Side-chain changes in a nanobody against a UVR domain-containing protein

The starting design is a 118-residue nanobody that sits against helices of a UVR domain-containing protein from Araneoidea. All structures and binding outcomes here are computed predictions, not measurements.

Target: MFVSLKENMDVTPLKTQRKSLRTSITLSAKVIEEELMKEVPHVDELSILKRQISDKFSRLEKCQRGISNIILKEETDELAYEEDFMKAEIYRDRFSELCAKKKDYL

Starting design: DVQLVESGGGLVQPGGSLRLSCVASGFSISDYTTGWVRQAPGKGLEWVSEISRSGRTEYADSVKGRFAISRDNAKNTLYLQMNRLKPEDTAVYYCARGEEGDDDFSYAGQGTQVTVSS

Numbering runs sequentially along each chain, not by an antibody scheme. In the binder's framework, Leu45 rests on target Thr23 and Ser24, while Trp47 lies against target Thr16 and Lys19 and makes a backbone hydrogen bond with Ser20. Binder Glu50 forms a salt bridge with target Lys19, and binder Asp61 sits near the target's like-charged Asp10.

In the binder's CDR3 loop, Asp102 pairs with target Lys87, Asp104 pairs with target Arg22 and hydrogen-bonds to Tyr91, and Phe105 leans on target Thr23. Just beyond the loop, Ala108 meets target Leu27. Each design below is built from and compared with the best so far, called the working design.

1. With E58D, D102S and D104N together, is predicted binding stronger or weaker? Result: Stronger, and this becomes the working design. Binder position 58 has no lasting contact before or after, and Ser102 gives up the salt bridge to target Lys87. Asn104 loses target Tyr91 but rests on Arg22 and hydrogen-bonds to Thr26, while binder Asp103 takes over the Arg22 salt bridge. No single change can be credited.

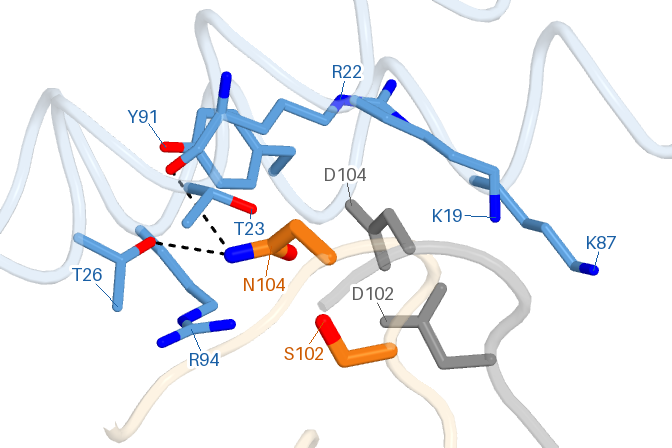
D104N and D102S near target Arg22, Thr26, Lys87 and Tyr91, with old side chains gray, new ones orange and target residues blue. Only one of the repeated predictions is pictured each time, with dashes for its possible hydrogen bonds; the text follows the consensus of the predictions, so the two can differ.

2. Following N104H, how does the binder compare with the working design? Result: It is predicted to bind far better, and the change is kept. Histidine retains asparagine's contacts with target Arg22 and Thr26 and also presses against Thr23 and Tyr91. Binder Asp103 adds a salt bridge to target Arg18 and settles against Arg22. The flat, polar ring probably fills this site more fully while preserving the hydrogen bond.

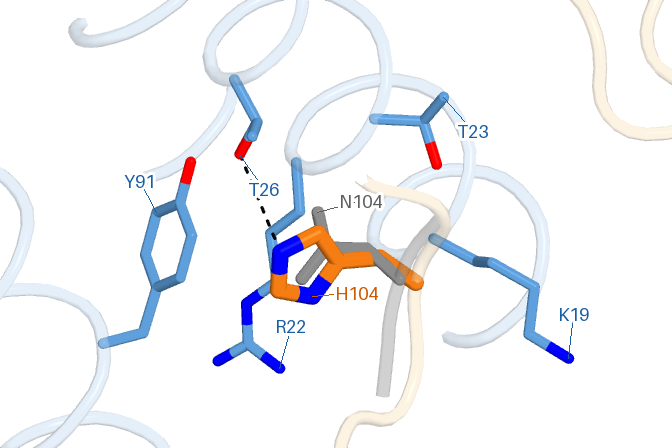
N104H beside target Arg22, Thr23, Thr26 and Tyr91.

3. True or false: D103G with Y107N would boost predicted affinity. Result: False; it stays about level, and the working design stands. Gly103 loses the salt bridges to target Arg18 and Arg22, while binder position 107 only grazes target Leu27 and Lys30 either way. New contacts may compensate: binder Asp58 pairs with target Lys19, and binder His104 packs against target Thr26.

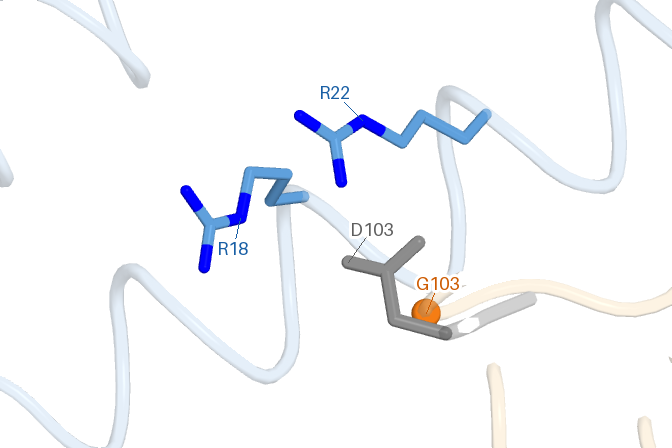
D103G beside target Arg18 and Arg22.

4. Suppose you could order the design carrying F105W, S106G and Y107L. Is it expected to bind better or worse? Result: Far worse, so it is set aside. In the working design, Phe105 holds target Thr23 through packing and a backbone hydrogen bond, while Ser106 and Tyr107 merely brush the helix. The new design cannot be placed reliably, so crowding by tryptophan or a loop loosened by glycine are only possibilities.

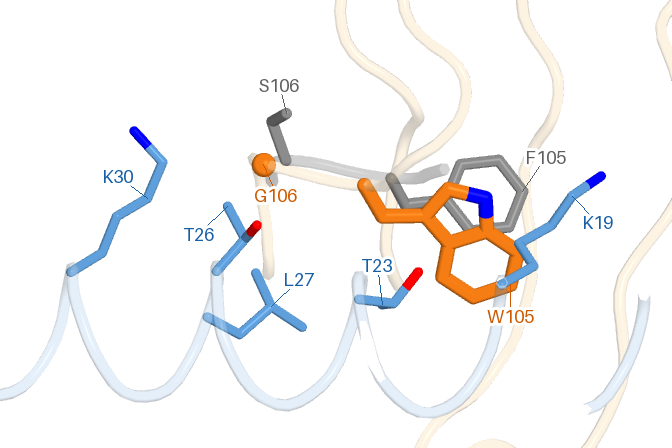
F105W and S106G near target Thr23, Thr26, Leu27 and Lys30.

5. What does D103P do to complex formation? Result: It is predicted to be strongly disfavoured, and Asp103 stays. Proline still touches target Arg22 but forms neither salt bridge. Binder His104 shifts its packing from target Thr23 to Thr26, and binder Asp61 approaches target Asp10 again. Since the Gly103 design lost the same bridges at little cost, proline's rigid backbone may be part of the problem.

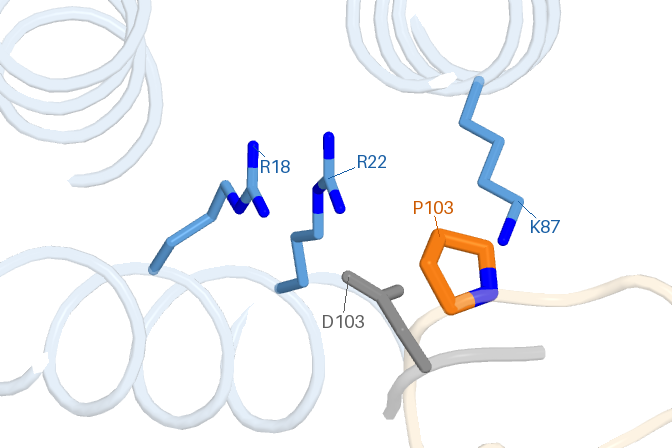
D103P with target Arg18, Arg22 and Lys87.

6. A budget covers only designs that improve predicted binding. Does S106R qualify? Result: It does not; predicted binding goes down, and Ser106 stays. Serine only skims target Thr26, Leu27 and Lys30, whereas Arg106 lies against Thr26 and makes a backbone hydrogen bond with Lys30. These added contacts do not explain the decline, though positive charge near Lys30 could be unfavourable.

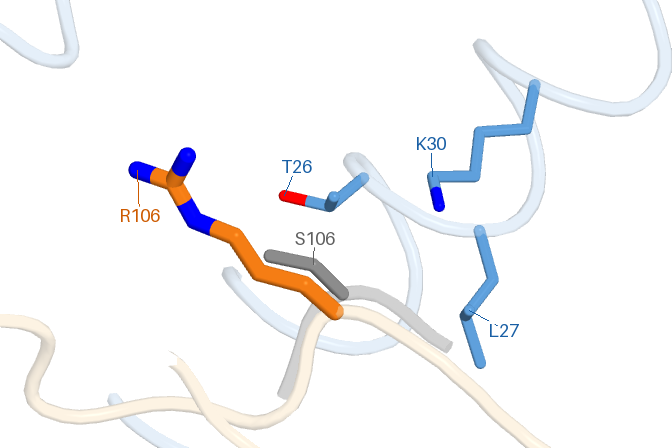
S106R beside target Thr26, Leu27 and Lys30.

7. Which word fits the modelled binding of D103F, F105Y and Y107F together: stronger or weaker? Result: Weaker, by a wide margin, and none is kept. Phe103 lacks the charge that paired with target Arg18 and Arg22, Tyr105 adds a hydroxyl to the ring that met target Thr23, and Phe107 removes one at the interface's edge. No dependable arrangement emerges, and the effects cannot be separated.

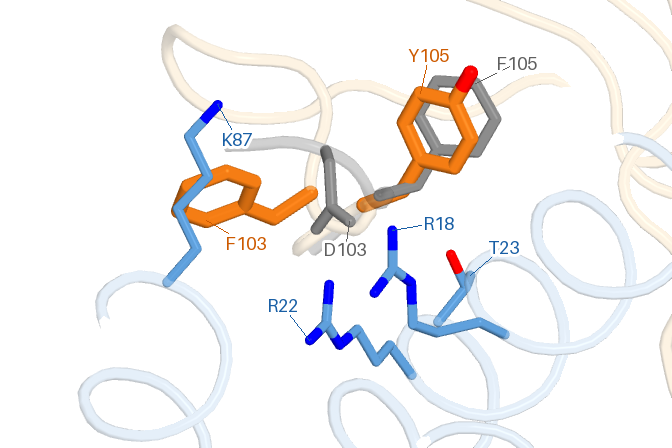
D103F and F105Y near target Arg18, Arg22 and Thr23.

8. After E50Y, D103Q and Y107A, how does the binder compare with the working design? Result: It is predicted to bind far worse and is dropped. The binder loses two acids, Glu50, which paired with target Lys19, and Asp103, which paired with target Arg18 and Arg22. Its Tyr107 made little contact. The new placement is uncertain, but a poorer charge match to this basic helix is a plausible cause.

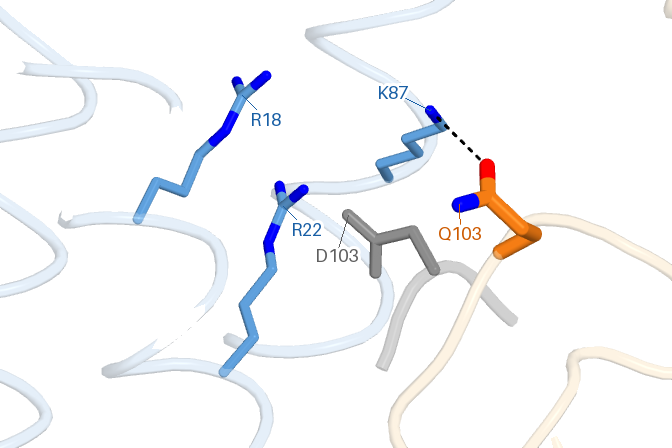
D103Q with target Arg18, Arg22 and Lys87.

9. True or false: H104W with F105L would raise computed affinity. Result: False; it falls sharply, and neither is kept. Trp104 lies against target Arg22, Thr26 and Tyr91 but loses histidine's Thr26 hydrogen bond and Thr23 contact. Leu105 preserves phenylalanine's contacts with target Thr23. The framework contacts also move: binder Val37 and Leu45 now meet target Leu27, and binder Trp47 loses its bond to target Ser20. The bulkier ring may shift the binder, although F105L could contribute.

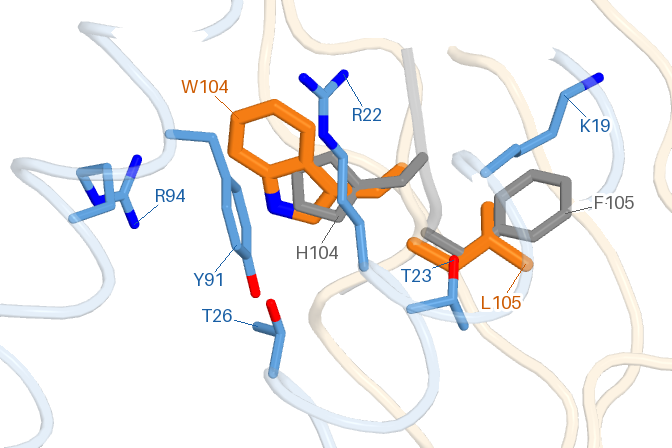
H104W and F105L among target Arg22, Thr23, Thr26 and Tyr91.

10. If you ordered the design with H104T and S106A, should you expect better or worse binding? Result: Far worse, by prediction, so the working design stands. Thr104 keeps only the contact with target Arg22, losing Thr23, Thr26 and Tyr91, and binder Asp103 loses both salt bridges. Ala106 remains as peripheral as serine. The short, branched threonine is the likelier cause, though it is not tested alone.

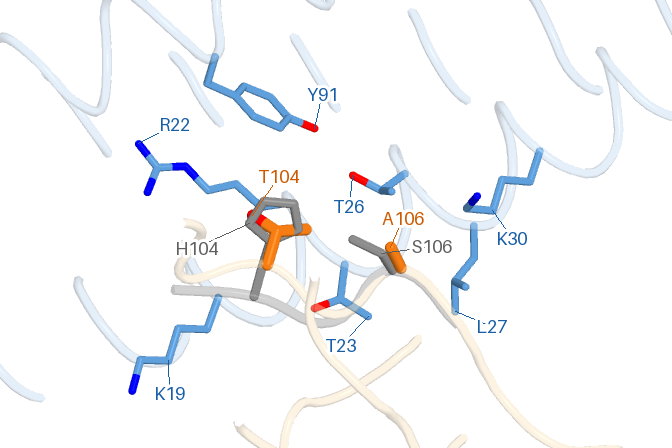
H104T and S106A near target Arg22, Thr26, Lys30 and Tyr91.

11. How do S102G and H104D together affect complex formation? Result: It is predicted to be favoured, and this becomes the working design. Asp104, also the starting residue, keeps histidine's contacts and adds a hydrogen bond to target Tyr91 and a salt bridge to Arg94. Gly102 just brushes target Tyr91, where serine had no lasting contact. Backbone hydrogen bonds now join binder Gly101 to target Lys87 and binder Asp103 to target Tyr91, and Asp103 also reaches target Lys19. Glycine may let the loop settle so that aspartate meets Arg94, but neither change is isolated.

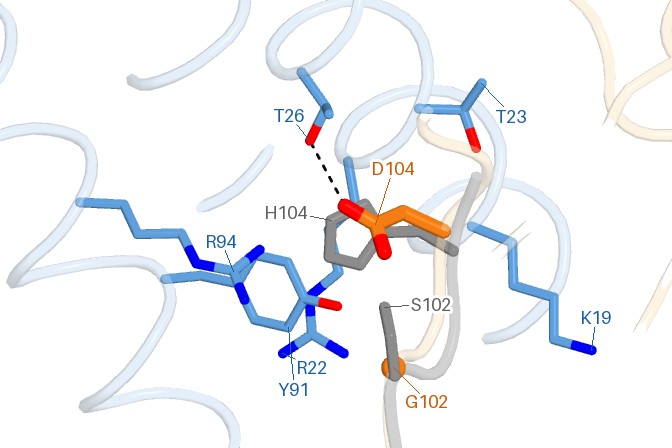
H104D and S102G among target Arg22, Thr26, Tyr91 and Arg94.

12. If only gains in predicted binding are worth paying for, does D104I qualify? Result: No; predicted binding drops steeply, and Asp104 stays. Isoleucine still rests on target Arg22 and Tyr91 but loses the Thr23 contact, the hydrogen bonds and the Arg94 salt bridge. Binder Gly101 also loses its bond to target Lys87, and binder Asp103 releases target Arg18 and Lys19. Polar bonds at position 104 appear to steady the surrounding loop.

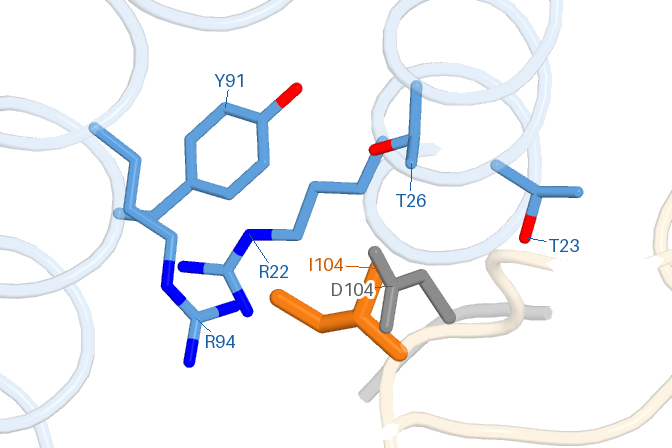
D104I with target Arg22, Thr26, Tyr91 and Arg94.

13. With D103W and D104W, is computed binding stronger or weaker? Result: Much weaker, and both aspartates stay. Between them, they engage target Arg18, Arg22 and Arg94. Two large, neutral rings probably suit neither the charge nor the space, though no trustworthy placement is available to show it.

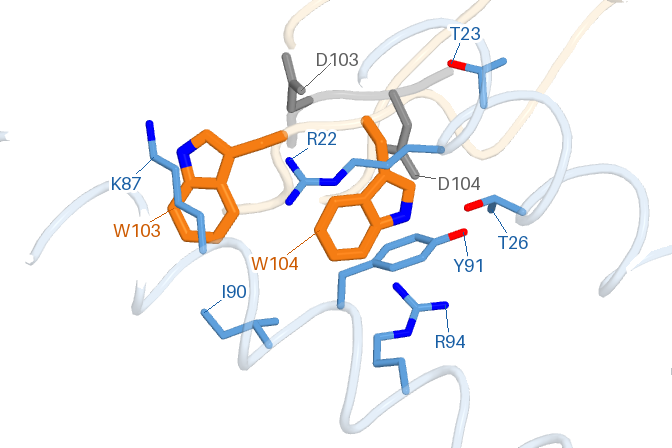
D104W and D103W near target Arg22, Lys87, Tyr91 and Arg94.

14. Following D103N, how does binding compare with that of the working design? Result: It is predicted to be far worse, and the change is dropped. Asparagine has nearly aspartate's shape but cannot form its salt bridges with target Arg18 and Arg22, and the binder finds no reliable position. Charge therefore seems important in this loop. The tolerated Gly103 came with different neighbours and may have allowed a compensating adjustment.

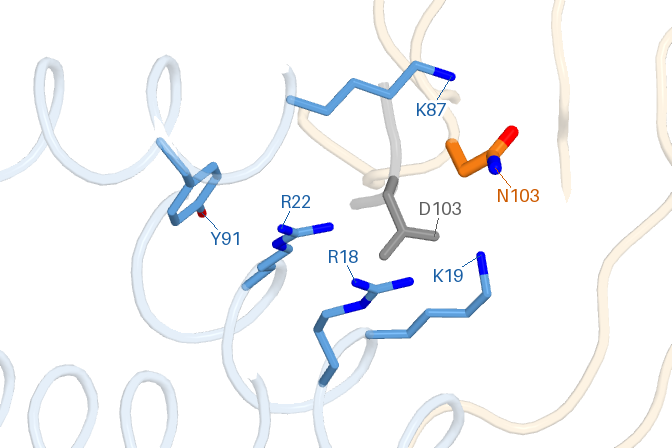
D103N beside target Arg18, Lys19, Arg22 and Tyr91.

15. True or false: E50R with F105G would increase predicted affinity. Result: False; it drops greatly, and neither is kept. Arg50 puts positive charge where glutamate paired with target Lys19, and Gly105 removes the ring that lay on target Thr23. Either could be costly, and the modelled complex is too uncertain to distinguish them.

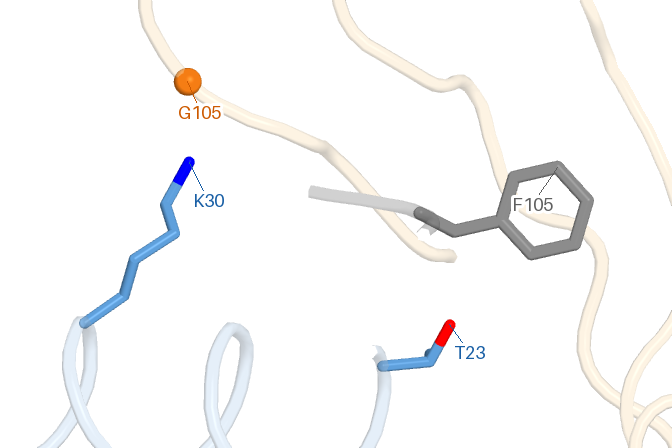
F105G laid onto the working design's pose, near target Thr23 and Lys30.

16. What is the effect of G101D on complex formation? Result: It is predicted to be essentially unaffected, so Gly101 stays. Both residues make a backbone hydrogen bond with target Lys87, and aspartate adds no salt bridge. The side chain apparently contributes little here.

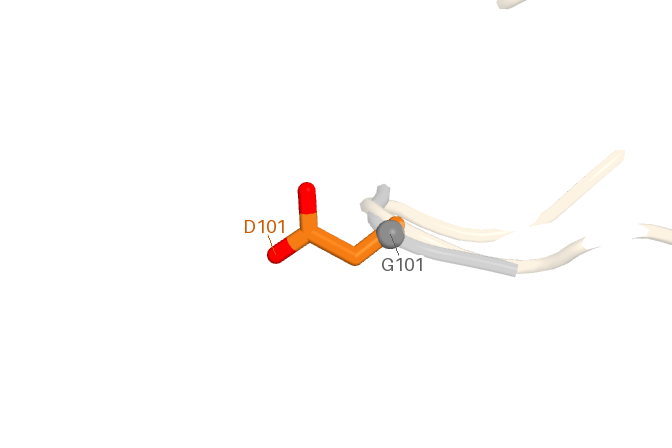
G101D, with no target residue close enough to be drawn.

The best design overall is design 11: DVQLVESGGGLVQPGGSLRLSCVASGFSISDYTTGWVRQAPGKGLEWVSEISRSGRTDYADSVKGRFAISRDNAKNTLYLQMNRLKPEDTAVYYCARGEEGGDDFSYAGQGTQVTVSS

It is predicted to bind far better than the start, yet differs from it only by E58D and D102G. The new contacts cluster in CDR3, which points toward position 102, although no design separates the two changes.

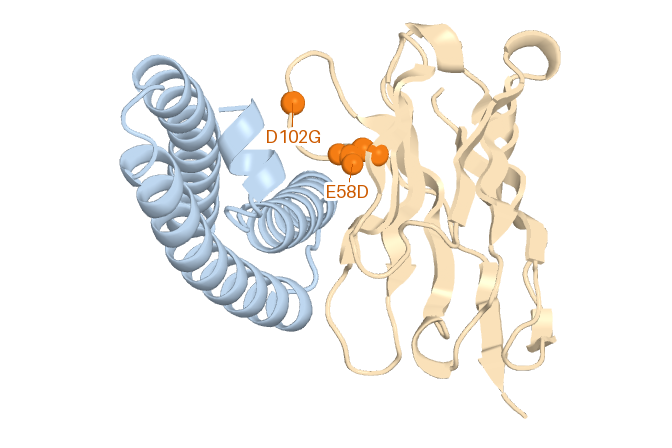
The whole final complex, with the target pale blue, the binder pale orange and side chains that differ from the start as orange spheres.

Against this target, the predictions favour acids placed where they reach its basic residues: binder Glu50 at target Lys19, Asp103 at target Arg18 and Arg22, and Asp104 at target Arg94. Position 104 does best with a polar side chain that hydrogen-bonds to target Thr26 while fitting against Arg22, Thr23 and Tyr91, as aspartate and histidine can. Binder Leu45, Trp47, Phe105 and Ala108 supply nonpolar packing, Gly101 and Ser106 take part in backbone hydrogen bonds, and a small, neutral residue at 102 accompanies the better designs.

The predictions disfavour isoleucine at binder position 104, proline or asparagine at 103, and arginine at 106. Designs with tryptophan or threonine at 104, large side chains at 103, or replacements for Glu50 or Phe105 also fare poorly, though those changes appear only in combination with others.